# Mutating a minibinder against a MobA-like NTP transferase domain

The target was a MobA-like NTP transferase domain-containing protein from Mycobacteriales.

Target sequence: MRYRLDVVAPCVVDAVRFAGGWLVDRVMAGWDVTVLIGADEDVRPLAILGVETIALESVLESWEDRPHPQTVAVAADLFNTDERVRRGVLGALEQGHTEVTLWGDECPADLSVDPVRHELSAAARAFKAQALAAVNHPEARGVGHTEAFRCGTMISRSVPADLIPAS

Starting binder: SEEQKEKIKKLLEKANDKEKETVIKMFKAFLSLFDEEVEEEYKSLDELLDLAYEFKEESSGEESEDVKEYLEGLLDRLKEIEKKKEKKQ

Co-folded model of the target and the binder:
Amino acid sequence: MRYRLDVVAPCVVDAVRFAGGWLVDRVMAGWDVTVLIGADEDVRPLAILGVETIALESVLESWEDRPHPQTVAVAADLFNTDERVRRGVLGALEQGHTEVTLWGDECPADLSVDPVRHELSAAARAFKAQALAAVNHPEARGVGHTEAFRCGTMISRSVPADLIPAS
Amino acid sequence: SEEQKEKIKKLLEKANDKEKETVIKMFKAFLSLFDEEVEEEYKSLDELLDLAYEFKEESSGEESEDVKEYLEGLLDRLKEIEKKKEKKQ
């Protein structure tokens, strides 16, 4: 059985900047990683990371038709402001055995979370740098070694423990 | 180098069809940063590897280093695929 990570992002740049390295490392760990993104976005930077993409709009009315993800990641701002996205994420959490992970500075509404971080592999840093270059982002020349998240549920039994306490 | 290219090819032969398709997609997306026609043309893995090493050798400074780092990342990914398959034996 392959584990699934579904990622809901407001735009390609946001996903690459805040989660790009973690996405690479999840793919390398054998996860099926899918980024749900606007249909008008240039998905080439995500292709560089080796992840799949699906139009977010096509999923918002049929979220339960997708295979159940073991992890859902989402931009906290989007979780707070888009009711359809929020329902999809909370629905996955209600079904159980799903870790919810968020990025961004906003505090997720009505969700208890703890700060965590991911330490990027060398390959993840290399692929993230090129994805950032594809969006002409200046951080392409200074990709950091960690990515910060908040996690509502930590599931470490049968999956890699790649999200560690931020301290 | 020709040694590195052969190692990438050899490791990729052990990958399943989905893994191969993913690598080809990644390569095309990456190389299109340097040559926009790559995105629109059909190219085999062998052609993509030849192009990548050509860019590495002919490019200067940052571009040559970017290609080098990408190829090293790709090699690391392929070694992880091989490791996981060998654990099952």

All structures and binding effects here, however plausible, were computed rather than measured.

## Helix 2 and its neighbors

The first step changed binder F to M at position 30, where the ring had packed against target Q130. The predicted binding verdict was strongly unfavorable. The mutant could not be placed on the target with confidence, so the cause was unclear, though a flexible methionine may have lacked the ring's support.

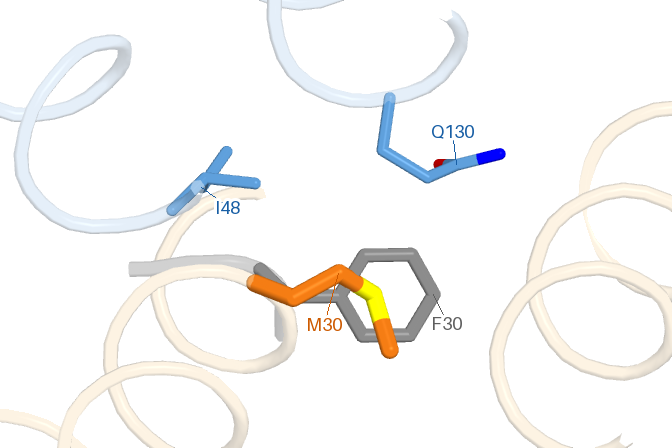
F30M near target I48 and Q130, with the old side chain gray, the new one orange and target residues blue. In every panel, a dashed line is a polar contact in that particular model; some don't hold up in repeat predictions, and the text doesn't count them.

Next came K to M at position 25 and M to Q at position 26. Binder K25 had formed a salt bridge with target E52, while M26 lay against I48, L49, G50 and F127. The predicted effect on binding was positive, and the pair entered the parent sequence, the best design so far.

M25 rested on target A47 and G50, Q26 hydrogen-bonded to the I48 backbone, and binder K18 took over the E52 bridge. An amide plausibly suited the exposed backbone, but neither mutation was tested separately.

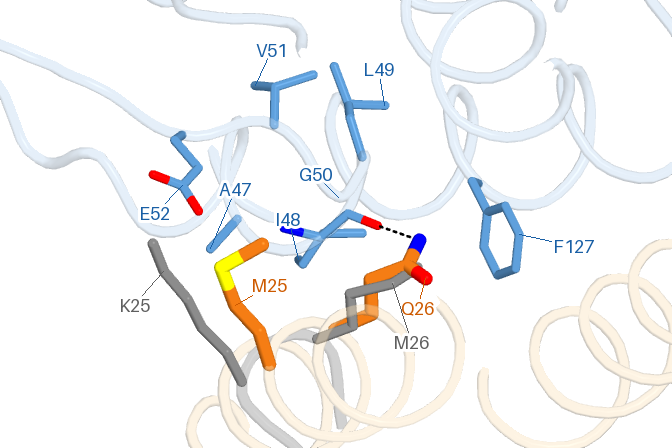
K25M and M26Q beside target A47 through E52 and F127.

The following step combined S to D at position 32 with Y to L at position 70, in helix 5. The serine had hydrogen-bonded to target R44, and the tyrosine had touched F127 and Q130. Swapped into the parent sequence, these changes severely impaired predicted binding. D32 made a salt bridge with R44, but L70 reached only F127. Losing the broad ring may have outweighed the new charge pair.

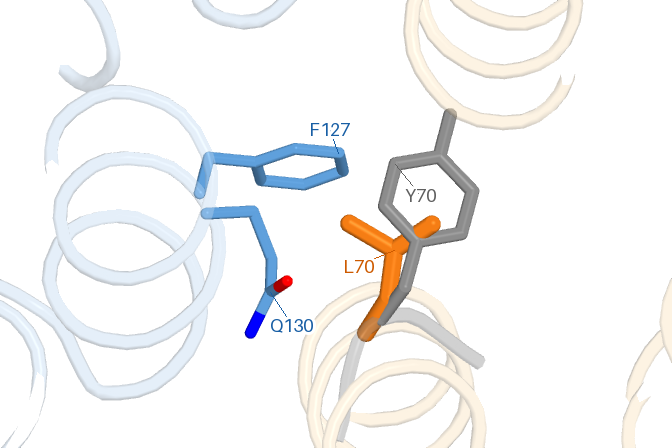
Y70L beside target F127 and Q130.

## Helix 5 and the surface around target M28

Two helix 5 mutations followed, D to E at position 66 and E to F at position 80. Binder D66 had contacted target Q130, and E80 had grazed M28. This variant was predicted to bind far less tightly than the parent sequence. E66 still met Q130 and F80 covered target M28 and A29, but binder K18, T22 and E69 lost contacts. One of the larger side chains may have shifted the fit.

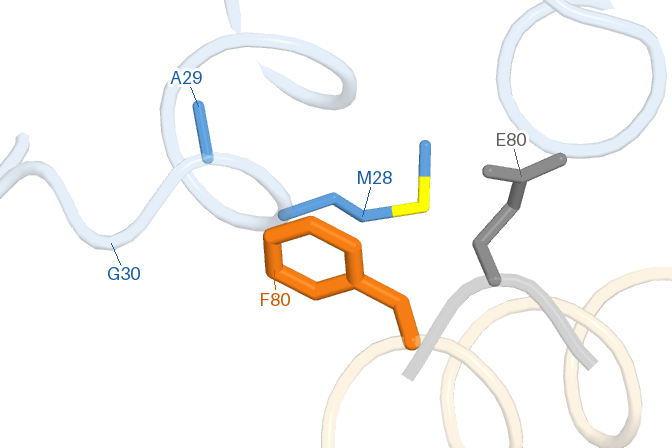
E80F near target M28, A29 and G30.

Then came R to F at position 77, where the arginine had leaned on target M28. The computed verdict was strongly favorable, and F77 joined the parent sequence. The ring nestled among target V24, V27, M28 and F127, while binder Q26 and L74 also gained contact with F127. This greasy patch probably suited an aromatic ring much better than a charged group.

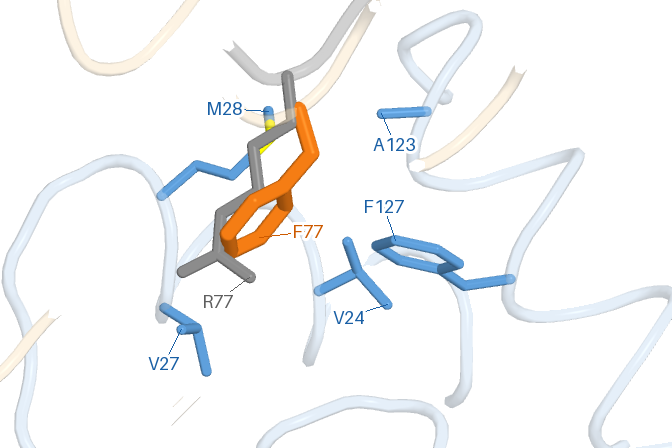
R77F among target V24, V27, M28, A123 and F127.

## The target's G50 loop and binder helix 3

Back in helix 2, a step paired T to D at position 22 with M to I at position 25. Both original residues had touched target G50, and M25 also reached A47 and V51. The modelled effect was sharply negative. Neither replacement held a steady contact. Isoleucine may have lacked methionine's reach, and aspartate may have disliked lying against the loop.

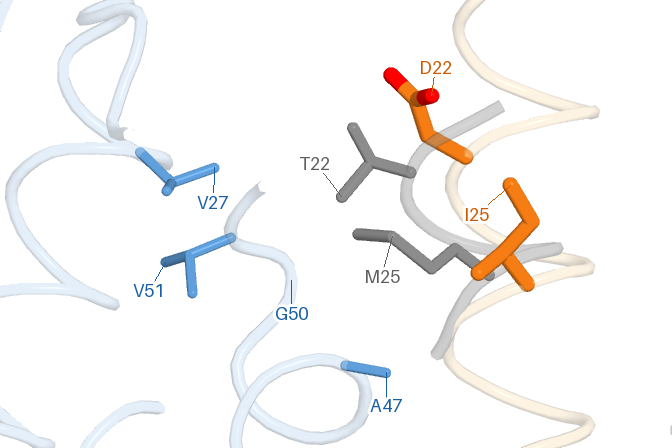
T22D and M25I near target V27, A47, G50 and V51.

In helix 3, E to K at position 40 replaced a residue with no lasting target contact. Introduced into the parent sequence, it left predicted binding about the same and was not kept. The lysine found no partner either, which likely explained why reversing the charge mattered so little.

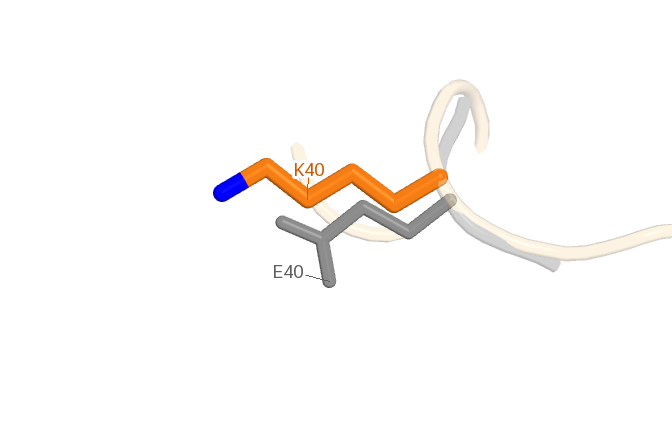
E40K, with no target residue close enough to be drawn.

## Helix 5 against target F127

The next step made G to V at position 73 and D to F at position 76. The glycine had only brushed target A123, A126 and F127, and the aspartate had sat on A123. The variant was expected to bind much more weakly than the parent sequence. V73 pressed on A126 and F127 and F76 stayed on A123, but binder F30, L74 and F77 each lost a contact. The added bulk may have wedged the helices apart.

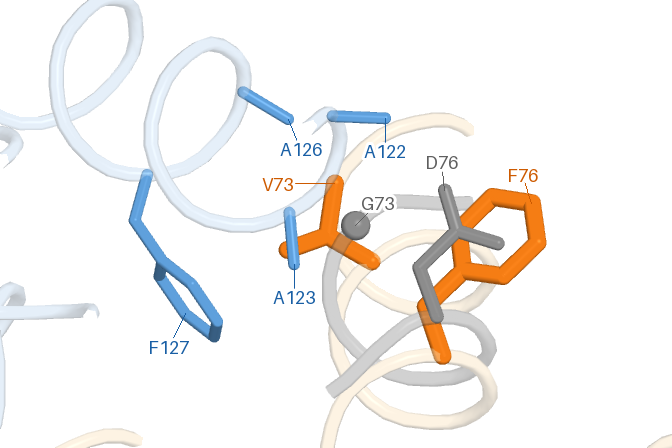
G73V and D76F facing target A122, A123, A126 and F127.

Another pair was L to A at position 74 and I to D at position 81. The leucine had packed against target F127, and the isoleucine had skimmed M28. The predicted verdict was heavily unfavorable. A74 scarcely reached F127, D81 made no stable contact, and binder F77 lost target V24. Both mutations removed hydrophobic bulk around F77, which probably loosened that cluster.

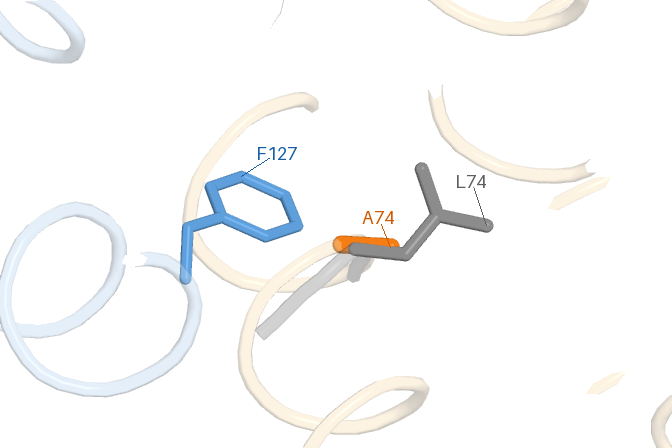
L74A beside target F127.

## The rim of the interface

In helix 2, L to Q at position 33 altered a residue resting on target A134. The computed effect was neutral, and the leucine stayed. Glutamine kept the same contact, suggesting that this spot did not need a strictly hydrophobic side chain.

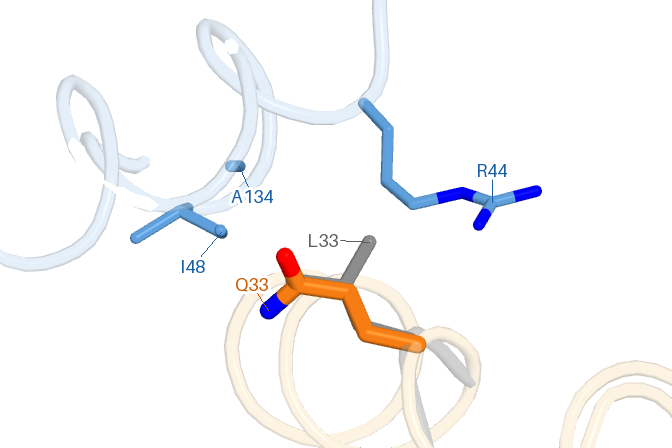
L33Q near target R44, I48 and A134.

With E to N at position 39, the step replaced a helix 3 glutamate that had formed a salt bridge with target R44. Placed in the parent sequence, it did not appreciably alter predicted binding and was set aside. N39 had no steady contact, so the bridge was probably worth little, as is common for exposed charge pairs.

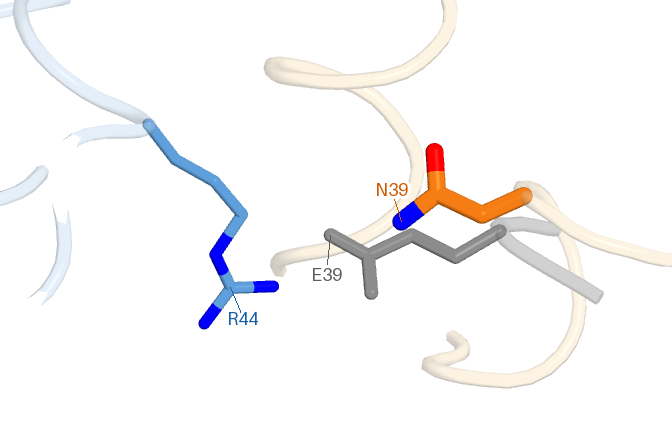
E39N beside target R44.

Late in helix 5 came K to E at position 84, where the lysine had lain over target M28 and A29. By prediction, this variant might well bind as tightly as the parent sequence, which kept its lysine. E84 retained only the A29 contact, and charge seemed unimportant at this edge.

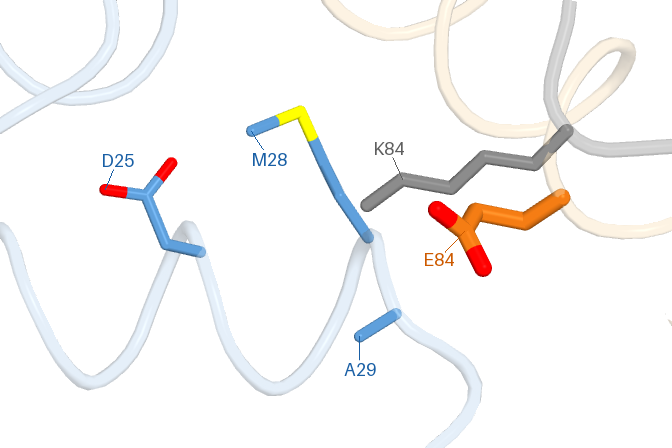
K84E near target D25, M28 and A29.

## Around target Q130 and R44

A further step combined D to N at position 66 and E to Q at position 69. Binder D66 had by then only grazed target Q130, while E69 hydrogen-bonded to it. The modelled verdict was favorable, and both mutations were carried forward. N66 packed against Q130, and Q69 kept the hydrogen bond while adding contact with A126. Neutral amides may have been cheaper to bury than acids, though their individual contributions were unknown.

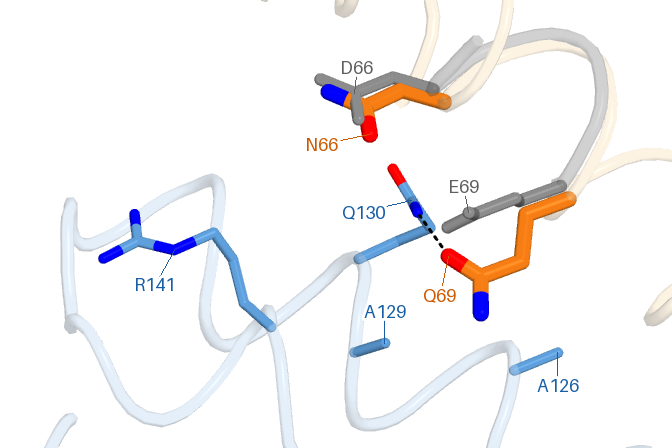
D66N and E69Q near target A126, A129, Q130 and R141.

Then Q to K at position 69 replaced the glutamine that lay on target A126 and bonded to Q130. The predicted effect was negative. Lysine made only glancing contact with both. Since glutamate and glutamine had each made the hydrogen bond, a side-chain oxygen to accept it may have been what lysine lacked.

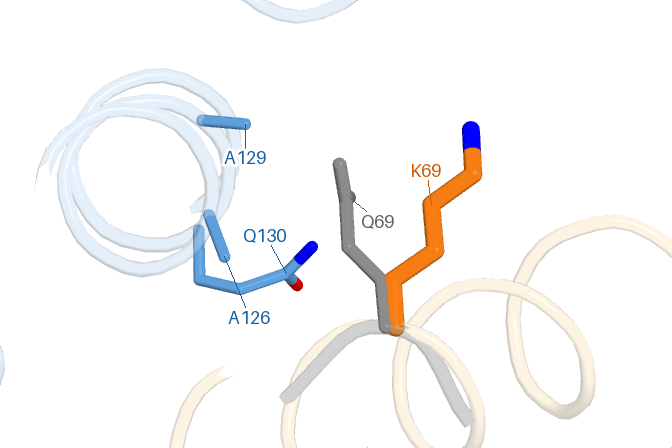
Q69K facing target A126, A129 and Q130.

The mutation E to L at position 39 revisited a glutamate that now simply rested against target R44. Swapped into the parent sequence, it left computed binding essentially unchanged and was not adopted. Leucine hardly touched R44, again suggesting that this position contributed little.

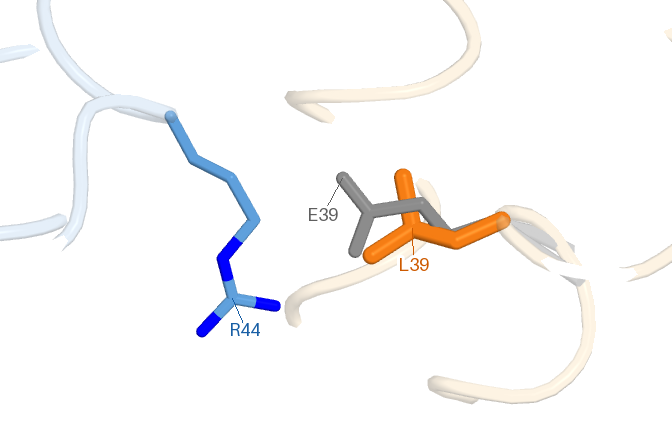
E39L beside target R44.

## What this target wants from a binder

The best design carried K25M, M26Q, D66N, E69Q and R77F. It had a confidently modelled interface and was predicted to bind far better than the starting binder.

Final sequence: SEEQKEKIKKLLEKANDKEKETVIMQFKAFLSLFDEEVEEEYKSLDELLDLAYEFKEESSGEESENVKQYLEGLLDFLKEIEKKKEKKQ

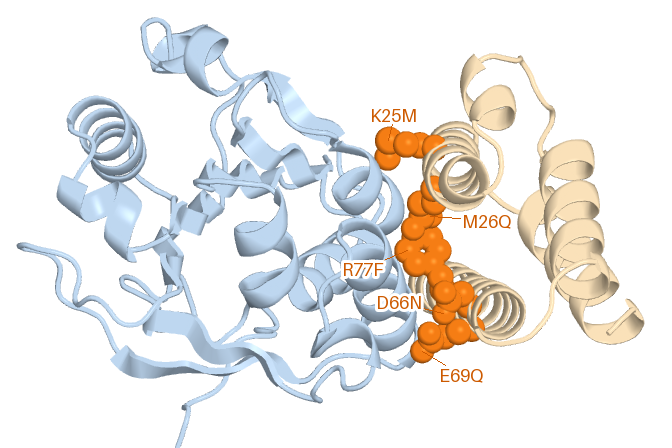
The final complex, with the target pale blue, the binder pale orange and side chains that differ from the start as orange spheres.

Above all, the predictions favored an aromatic ring at binder position 77, against target V24, V27, M28 and F127. They also favored keeping binder F30 and, on evidence from paired mutations only, Y70 and L74 against F127. Along the target's A47 to V51 stretch, the preferred binder combination was a small T22, a long hydrophobic M25 and a backbone-bonding Q26. Near target Q130, it was neutral amides at binder positions 66 and 69.

The predictions disfavored methionine at binder position 30 and lysine at 69, along with paired mutations that added bulk at 73 and 76 or at 66 and 80, or removed hydrophobic bulk at 74 and 81. Binder positions 33, 39, 40 and 84 tolerated the replacements tried, with no predicted gain.